Interviewer: What is the target, and where does the binder sit?

Designer: It is an imm11 family protein from Flavobacteriales, possibly just one domain of it. The binder, a nanobody, is modelled against a site made mostly of loops and strands. Every structure and binding effect here is a computer prediction, not a measurement.

Interviewer: The target sequence is: MKYYFLKHIINEGDIYIPFEYGDSITLLRDNKDSKLKKIPFVGKKETDYYAVTGHVISNHFKTFLELNTIPNIEFIPITFENKKKEELKAYAIKFTTTEDCIDPEKSDVVILLDTIREINKISFKKDFNMKFFLIKGYDYEIVVDNDMKEAMEKSNLKGISFTVIDENYKF

The starting nanobody is: QVQLQESGGGLVQPGGSLRLSCAASGDISSYYDLGWYRQSPGKQRELVATITRRGIIYHVYSVKGRFTISRENAKNAWYLQMNSLKPEDTGVYYCHAVDSDGDFSWGQGTQVTVSS

Computed backbone of the complex, before any changes:
């Protein structure tokens, strides 16, 4: 089974949410004391992936995920605003679980306090099989399997790319 | 819009270290995000690390624990300390800045080559 990191790609002029506001996004997603005013976006060209922090996506990407029946995710609507008071209506993906999916015997990672501190090599547990998930201890980059990668490519989602994760991959 | 210039690239053996610097032509203290990207042969330019105005840091998985980004607003500069370098880190490294108006600036790039 091949897995891939879903990469956020920002080309010239693309809309994205500055990393500065990552904590604000996660507060809103988690419905915590989040009486935040307006979170800004920058750029002009719409894509389908707007922020890796909080996993902020377009309605197009949300609809794709709904049609593919992904377990253990929820979509939290968030409206962003630029300096011209134009609105961007988007969704943060809330993962209700993270996956203990790495084979500790075949992987080379440094873990401290339940957080992955360094990744030299990733091997997945033999019976692990999910299409769209977060690795426990590393919740920045979404992981997809090959079928999901191909489905995303066929849906022409913009602002993403894929980096293969296999036992021969070196950083 | 500021102009950005990278320095500190070069040829290094696996396990070695390099320190990249980005010098900006103007005041960066209000910029939302300051970053480093890299482009390996045959690939798209990808984020390596970013540091926000408040000092929040994000690193991609492949460099987490090995690379450290920092900023010096007083010098209009930011840095990428690269330790434990691997051949897969080879590429052209670009500094990147997003100002408070949402405008992007890129440097010209500096080559990093890690080979045994």
């Amino acid at each position: 089974m091949k897995y891939y990191f879903l990469k956020h790609i920002i080309n010239e002029g693309d809309i994205y949410i500055p990393f500065e506001y990552g904590d604000s996004i996660t507060l809103l997603r988690d419905n915590k004391d989040s009486k935040l005013k307006k979170i800004p976006f920058v750029g002009k060209k719409e894509t389908d992936y707007y922020a890796v922090t909080g996993h902020v996506i377009s309605n197009h990407f949300k609809t794709f995920l709904e049609l593919n029946t992904i377990p253990n995710i929820e979509f939290i609507p968030i409206t962003f605003e630029n300096k011209k008071k134009e609105e961007l209506k988007a969704y943060a993906i809330k993962f209700t679980t993270t996956e203990d999916c790495i084979d500790p015997e075949k992987s080379d990672v440094v873990i401290l306090l339940d957080t992955i501190r360094e990744i030299n090599k990733i091997s997945f547990k033999k019976d692990f099989n999910m299409k769209f998930f977060l690795i426990k201890g590393y919740d920045y980059e979404i992981v997809v399997d090959n079928d999901m990668k191909e489905a995303m490519e066929k849906s022409n989602l913009k602002g993403i790319s894929f980096t293969v994760i296999d036992e021969n991959y070196k950083f | 819009q500021v102009q950005l210039q990278e320095s500190g690239g070069g040829l290094v053996q696996p396990g070695g270290s390099l320190r990249l610097s980005c010098a900006a032509s103007g005041d960066i203290s209000s910029y939302y995000d300051l970053g480093w990207y890299r482009q390996s042969p045959g690939k798209q330019r990808e984020l390596v690390a970013t540091i926000t105005r408040r000092g929040i840091i994000y690193h991609v998985y492949s460099v987490k624990g090995r690379f450290t980004i920092s900023r010096e607003n007083a010098k209009n500069a930011w840095y990428l300390q690269m330790n434990s370098l691997k051949p897969e880190d080879t590429g052209v490294y670009y500094c990147h800045a997003v100002d408070s108006d949402g405008d992007f600036s890129w440097g010209q790039g500096t080559q990093v080559t890690v080979s045994s």

Numbering is sequential along each chain, with no antibody scheme. Each variant is compared with the reference, the best design so far. What does p.Thr50Met + p.Tyr58Ile do to the starting nanobody?

Designer: It scores far below the reference. Both original CDR2 residues rest against target Phe19, and Tyr58 also reaches target Tyr140. The variant cannot be placed reliably, so its contacts are unknown. A longer side chain at 50 may crowd the phenylalanine, or the ring at 58 may be missed.

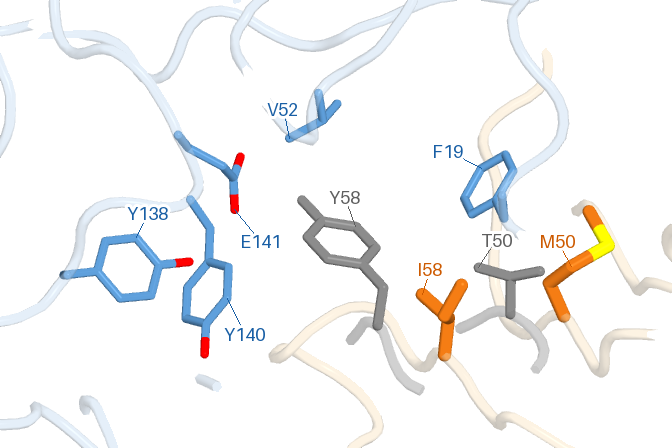
p.Thr50Met + p.Tyr58Ile near target Phe19 and Tyr140, with old side chains gray, new ones orange and target residues blue. Dashes in these pictures mark polar contacts in a single prediction; the text counts only contacts that most of the models share.

Interviewer: What about p.Thr52His + p.Arg54Tyr?

Designer: That pair is predicted to impair binding severely. Binder Thr52 touches target Phe19 and Glu20, while binder Arg54 forms a salt bridge with that glutamate and hydrogen-bonds to its backbone. No dependable complex emerges afterwards. Lost positive charge and added ring bulk are both plausible causes.

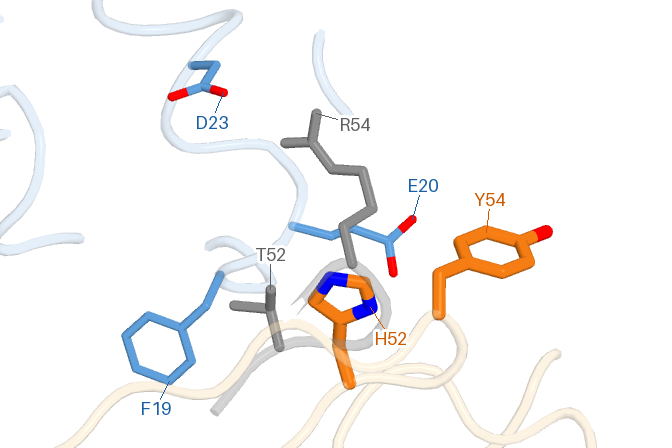
p.Thr52His + p.Arg54Tyr beside target Phe19, Glu20 and Asp23.

Interviewer: And p.Gly102Trp + p.Phe104Leu, in CDR3?

Designer: This variant outperforms the reference in silico and replaces it. Glycine only grazes target Val42, whereas tryptophan lies against target Pro40, Asn82 and Lys83. Leucine keeps target Tyr16 and exchanges Ile10 and Glu12 for Val42. The salt bridge to target Lys83 passes from binder Asp101 to Asp103. The broad indole may cover unused surface, but neither mutation can be credited alone.

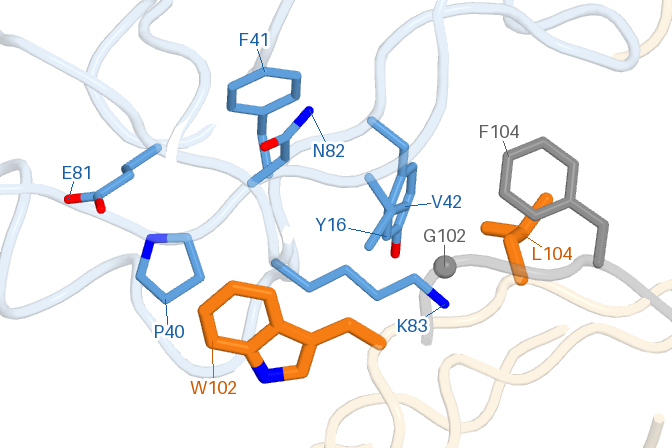
p.Gly102Trp + p.Phe104Leu among target Tyr16, Pro40, Val42, Asn82 and Lys83.

Interviewer: How does p.Tyr32His fare?

Designer: It is predicted to improve binding and is carried forward. In CDR1, the tyrosine leans on target Glu20 and Tyr21. Histidine keeps the first contact and hydrogen-bonds to the second residue, suggesting that a smaller polar ring suits this spot. Binder Trp102 also trades target Asn82 for Tyr21, and binder Tyr58 picks up target Tyr140.

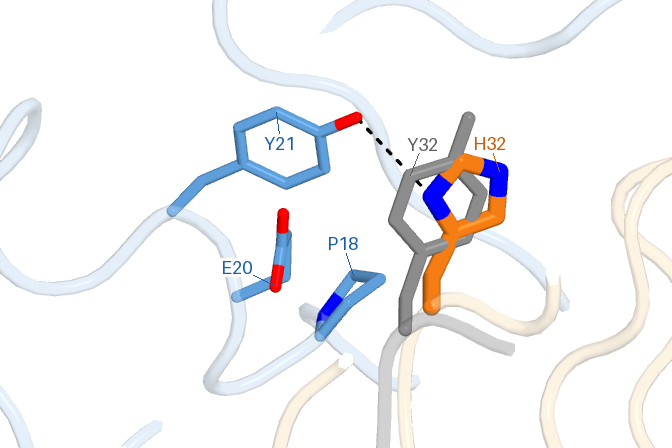
p.Tyr32His with target Pro18, Glu20 and Tyr21.

Interviewer: What happens with p.Thr50Asn?

Designer: It scores about level with the reference, so threonine stays. Asparagine still touches target Phe19 and adds a hydrogen bond to target Tyr16. That bond may only repay the cost of stripping water from the amide.

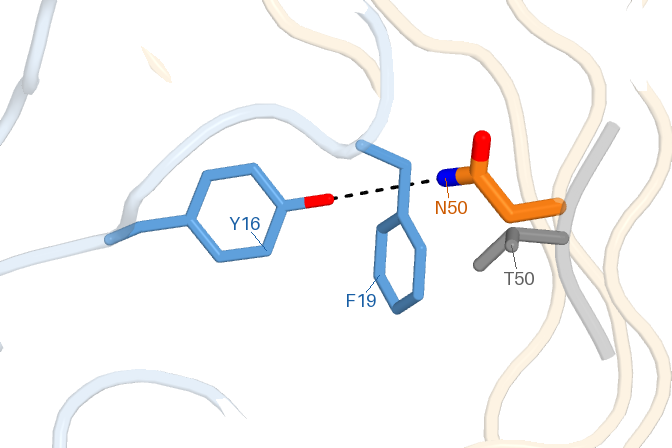
p.Thr50Asn next to target Tyr16 and Phe19.

Interviewer: And p.Asp33Ser + p.Arg53Gly?

Designer: The variant underperforms badly in silico. In the reference, binder Asp33 hydrogen-bonds to target Tyr16 and to the backbone of target Phe19 and Glu20, while binder Arg53 pairs with Glu20's charge. The variant has no trustworthy placement. Serine may be too short for that network, and glycine cannot make the salt bridge, so either could be responsible.

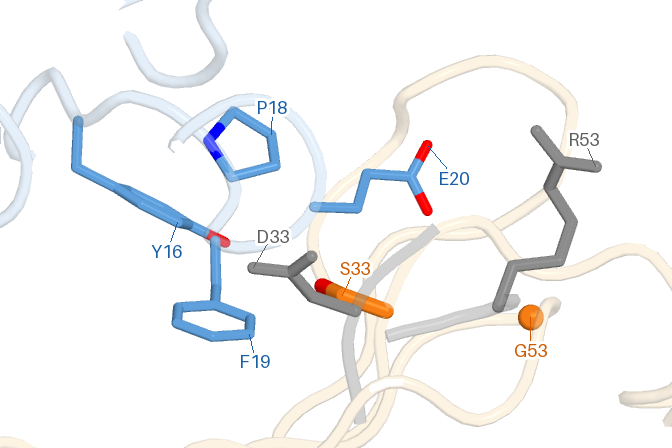
p.Asp33Ser + p.Arg53Gly facing target Tyr16, Pro18, Phe19 and Glu20.

Interviewer: What comes of p.Asp101His + p.Leu104Lys?

Designer: Together they are predicted to diminish binding sharply. Binder Asp101 hydrogen-bonds through its backbone to target Lys83, and binder Leu104 sits against target Tyr16. The new contacts are uncertain. Lysine may bring charge into a greasy patch, and both mutations make the loop less negative near a target lysine.

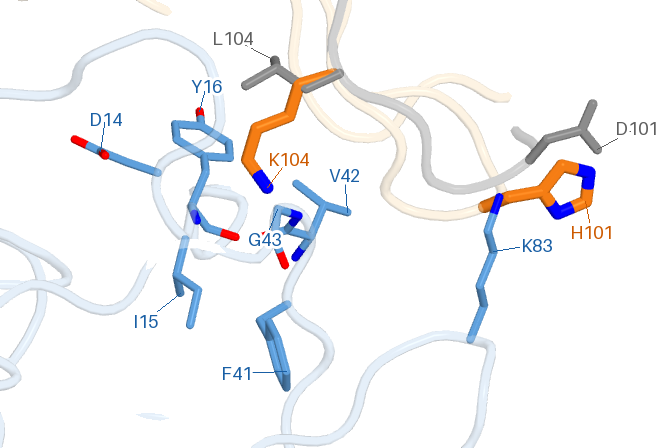
p.Asp101His + p.Leu104Lys laid onto the reference's pose, near target Tyr16, Val42 and Lys83.

Interviewer: How about p.His32Tyr + p.Asp33Met?

Designer: It scores far below the reference, with no convincing bound arrangement. The mutations remove the histidine that bonds to target Tyr21 and the carboxylate that holds the target backbone. Earlier designs dock with tyrosine at 32, so suspicion falls mainly on methionine, which cannot reproduce aspartate's hydrogen bonds.

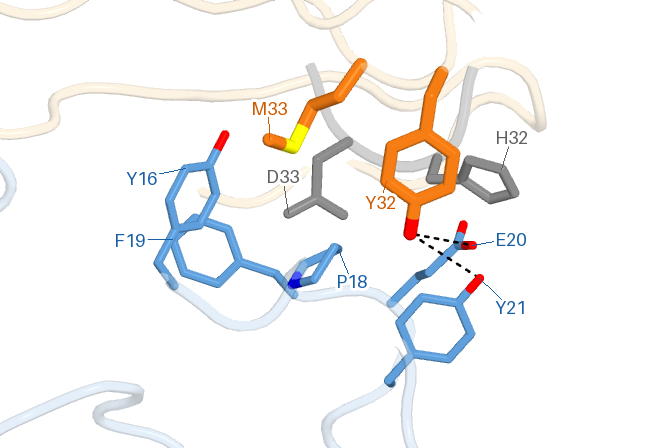
p.His32Tyr + p.Asp33Met alongside target Tyr16, Phe19, Glu20 and Tyr21.

Interviewer: What does p.Thr52Val do?

Designer: It is predicted to boost binding, and the variant becomes the reference. Valine touches target Phe19 and Glu20 just as threonine does. Swapping a hydroxyl for a methyl preserves the shape and probably suits the neighbouring aromatic ring. Elsewhere, binder His32 moves its hydrogen bond from target Tyr21 to Glu20, binder Arg45 gains a salt bridge with target Glu12, and binder Tyr58 leaves target Tyr140.

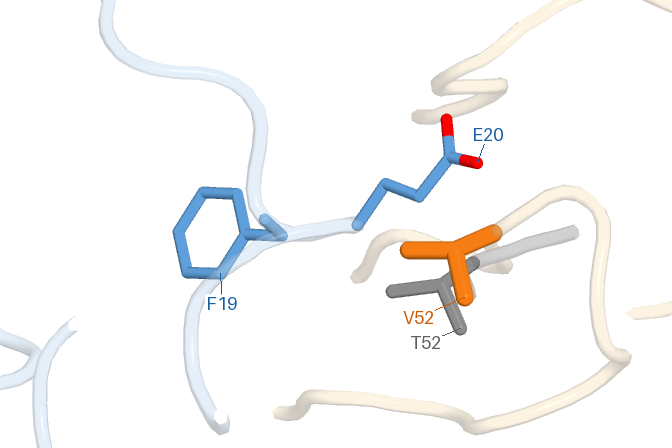
p.Thr52Val beside target Phe19 and Glu20.

Interviewer: And p.Tyr58Ile + p.Leu104Phe?

Designer: In silico, that underperforms by a wide margin. Isoleucine still meets target Phe19 but loses tyrosine's hydrogen bond to its backbone. Phenylalanine at 104 keeps target Val42 and loses Tyr16. Salt bridges to target Glu12 and Asp23 also disappear, although a few contacts form elsewhere. Both variants with isoleucine at 58 fare poorly, which hints that the tyrosine matters, though neither isolates it.

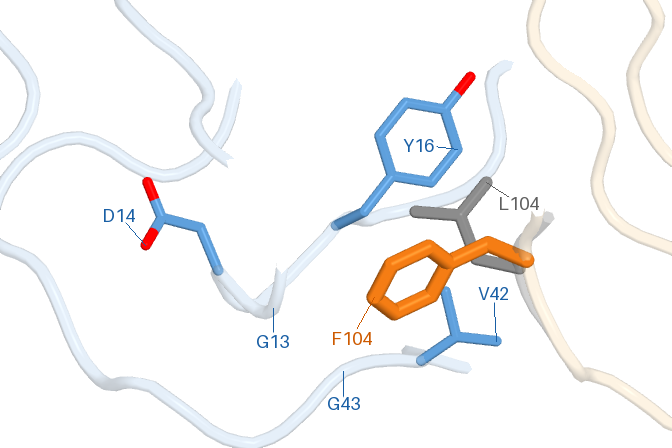
p.Leu104Phe near target Tyr16 and Val42.

Interviewer: What about p.Ile56Gln?

Designer: Predicted binding is essentially unchanged, and the reference stands. Either side chain merely brushes target Asp23, so this CDR2 position seems peripheral. A few other contacts lapse without evident cost, including the salt bridge from binder Arg54 to that aspartate.

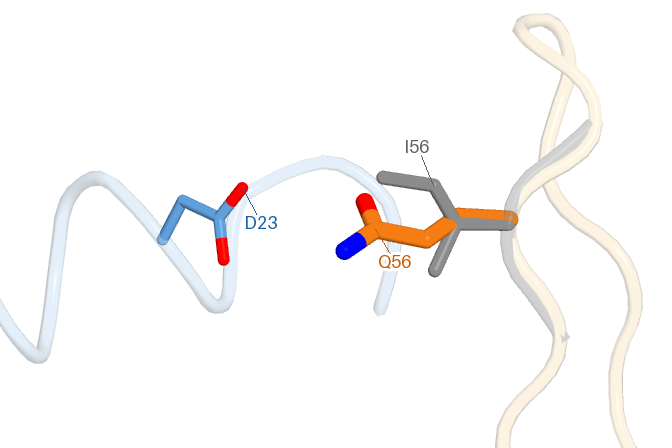
p.Ile56Gln with target Asp23.

Interviewer: How does p.Val98Leu + p.Asp103Asn compare?

Designer: It scores roughly the same as the reference and is not kept. Leucine adds target Pro18 to valine's contacts with target Tyr16 and Val42. Asparagine gives up the salt bridge to target Lys83 and finds no lasting partner. A gain and a loss may cancel, or both may be minor.

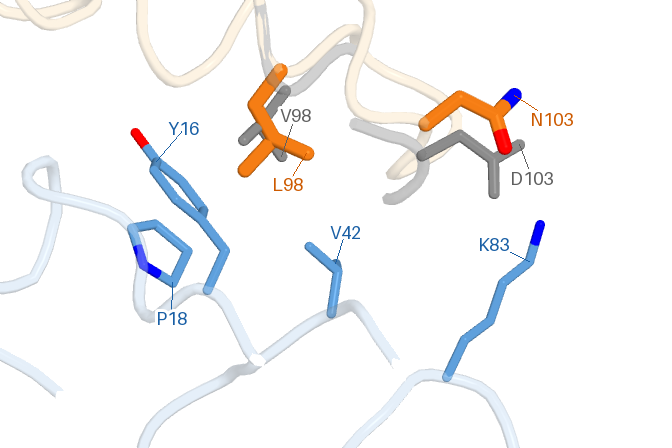
p.Val98Leu + p.Asp103Asn among target Tyr16, Pro18, Val42 and Lys83.

Interviewer: And p.Ile56Gln + p.His96Leu?

Designer: This pair scores above the reference, and both mutations are kept. Position 56 goes from skimming target Asp23 to having no stable contact, while leucine at 96, in CDR3, lies against target Tyr16 as histidine does. Since the glutamine alone makes little difference, leucine probably supplies the gain, perhaps because a nonpolar side chain is easier to bury against that ring.

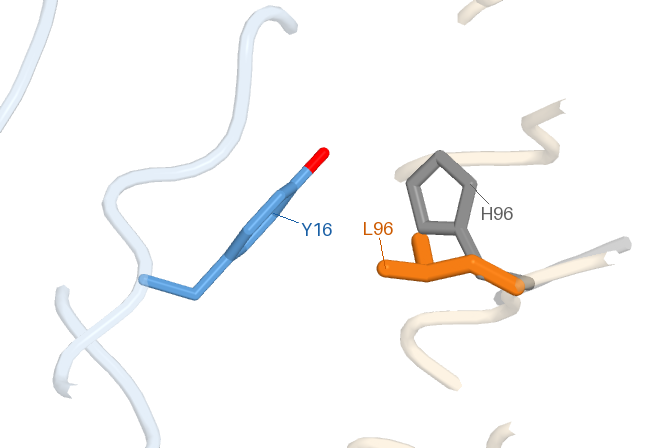
p.His96Leu next to target Tyr16.

Interviewer: What is the effect of p.Asp33Phe?

Designer: It is predicted to impair binding greatly, and no reliable complex is found. Aspartate sits close to the like charge of target Glu20, yet its hydrogen bonds to target Tyr16 and the nearby backbone apparently outweigh that repulsion. Phenylalanine cannot make them and needs more room.

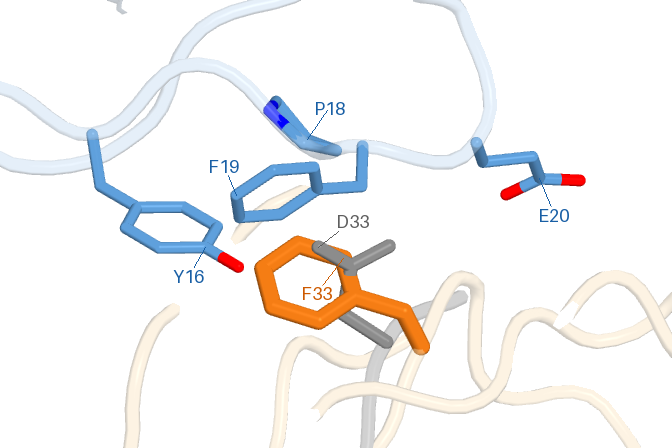
p.Asp33Phe laid onto the reference's pose, with target Tyr16, Pro18, Phe19 and Glu20.

Interviewer: And p.Asp33Pro?

Designer: It too scores far below the reference, leaving its placement unresolved. Proline is compact, so bulk alone is an unlikely explanation at this position. It may distort CDR1, but what every replacement here shares is the loss of the carboxylate that bonds to target Tyr16, Phe19 and Glu20.

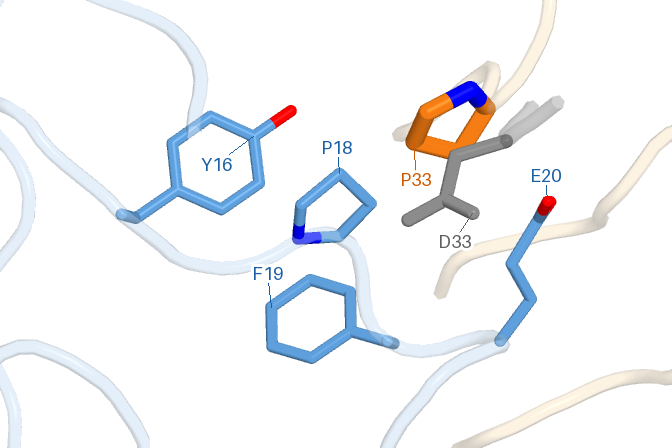
p.Asp33Pro near target Tyr16, Pro18, Phe19 and Glu20.

Interviewer: Which design comes out best overall?

Designer: The one carrying p.Tyr32His + p.Thr52Val + p.Ile56Gln + p.His96Leu + p.Gly102Trp + p.Phe104Leu. It far outperforms the starting nanobody in silico, and its interface is modelled with confidence.

Its sequence is: QVQLQESGGGLVQPGGSLRLSCAASGDISSYHDLGWYRQSPGKQRELVATIVRRGQIYHVYSVKGRFTISRENAKNAWYLQMNSLKPEDTGVYYCLAVDSDWDLSWGQGTQVTVSS

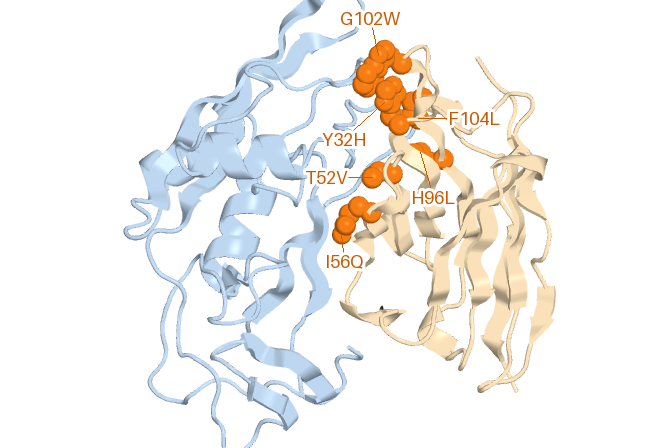
The whole final complex, with the target pale blue, the binder pale orange and side chains that differ from the start as orange spheres.

Interviewer: So what does this target want from a binder?

Designer: The predictions favor a close fit around the target stretch from Tyr16 to Tyr21. On the binder, that means aspartate at 33 to hold the target backbone, a small polar ring at 32, and probably arginine at 53 opposite target Glu20. Modest nonpolar side chains suit the target's aromatic rings: valine at 52 against Phe19, and leucine at 96 and perhaps 104 against Tyr16. Tryptophan at 102, favored together with that leucine at 104, extends the interface over target Pro40, Val42 and Lys83.

They argue most clearly against replacing binder Asp33. With less certainty, because the mutations come in pairs, they also disfavor bulky residues at 50 or 52, losing the arginines at 53 and 54 or the tyrosine at 58, and shifting CDR3 toward positive charge.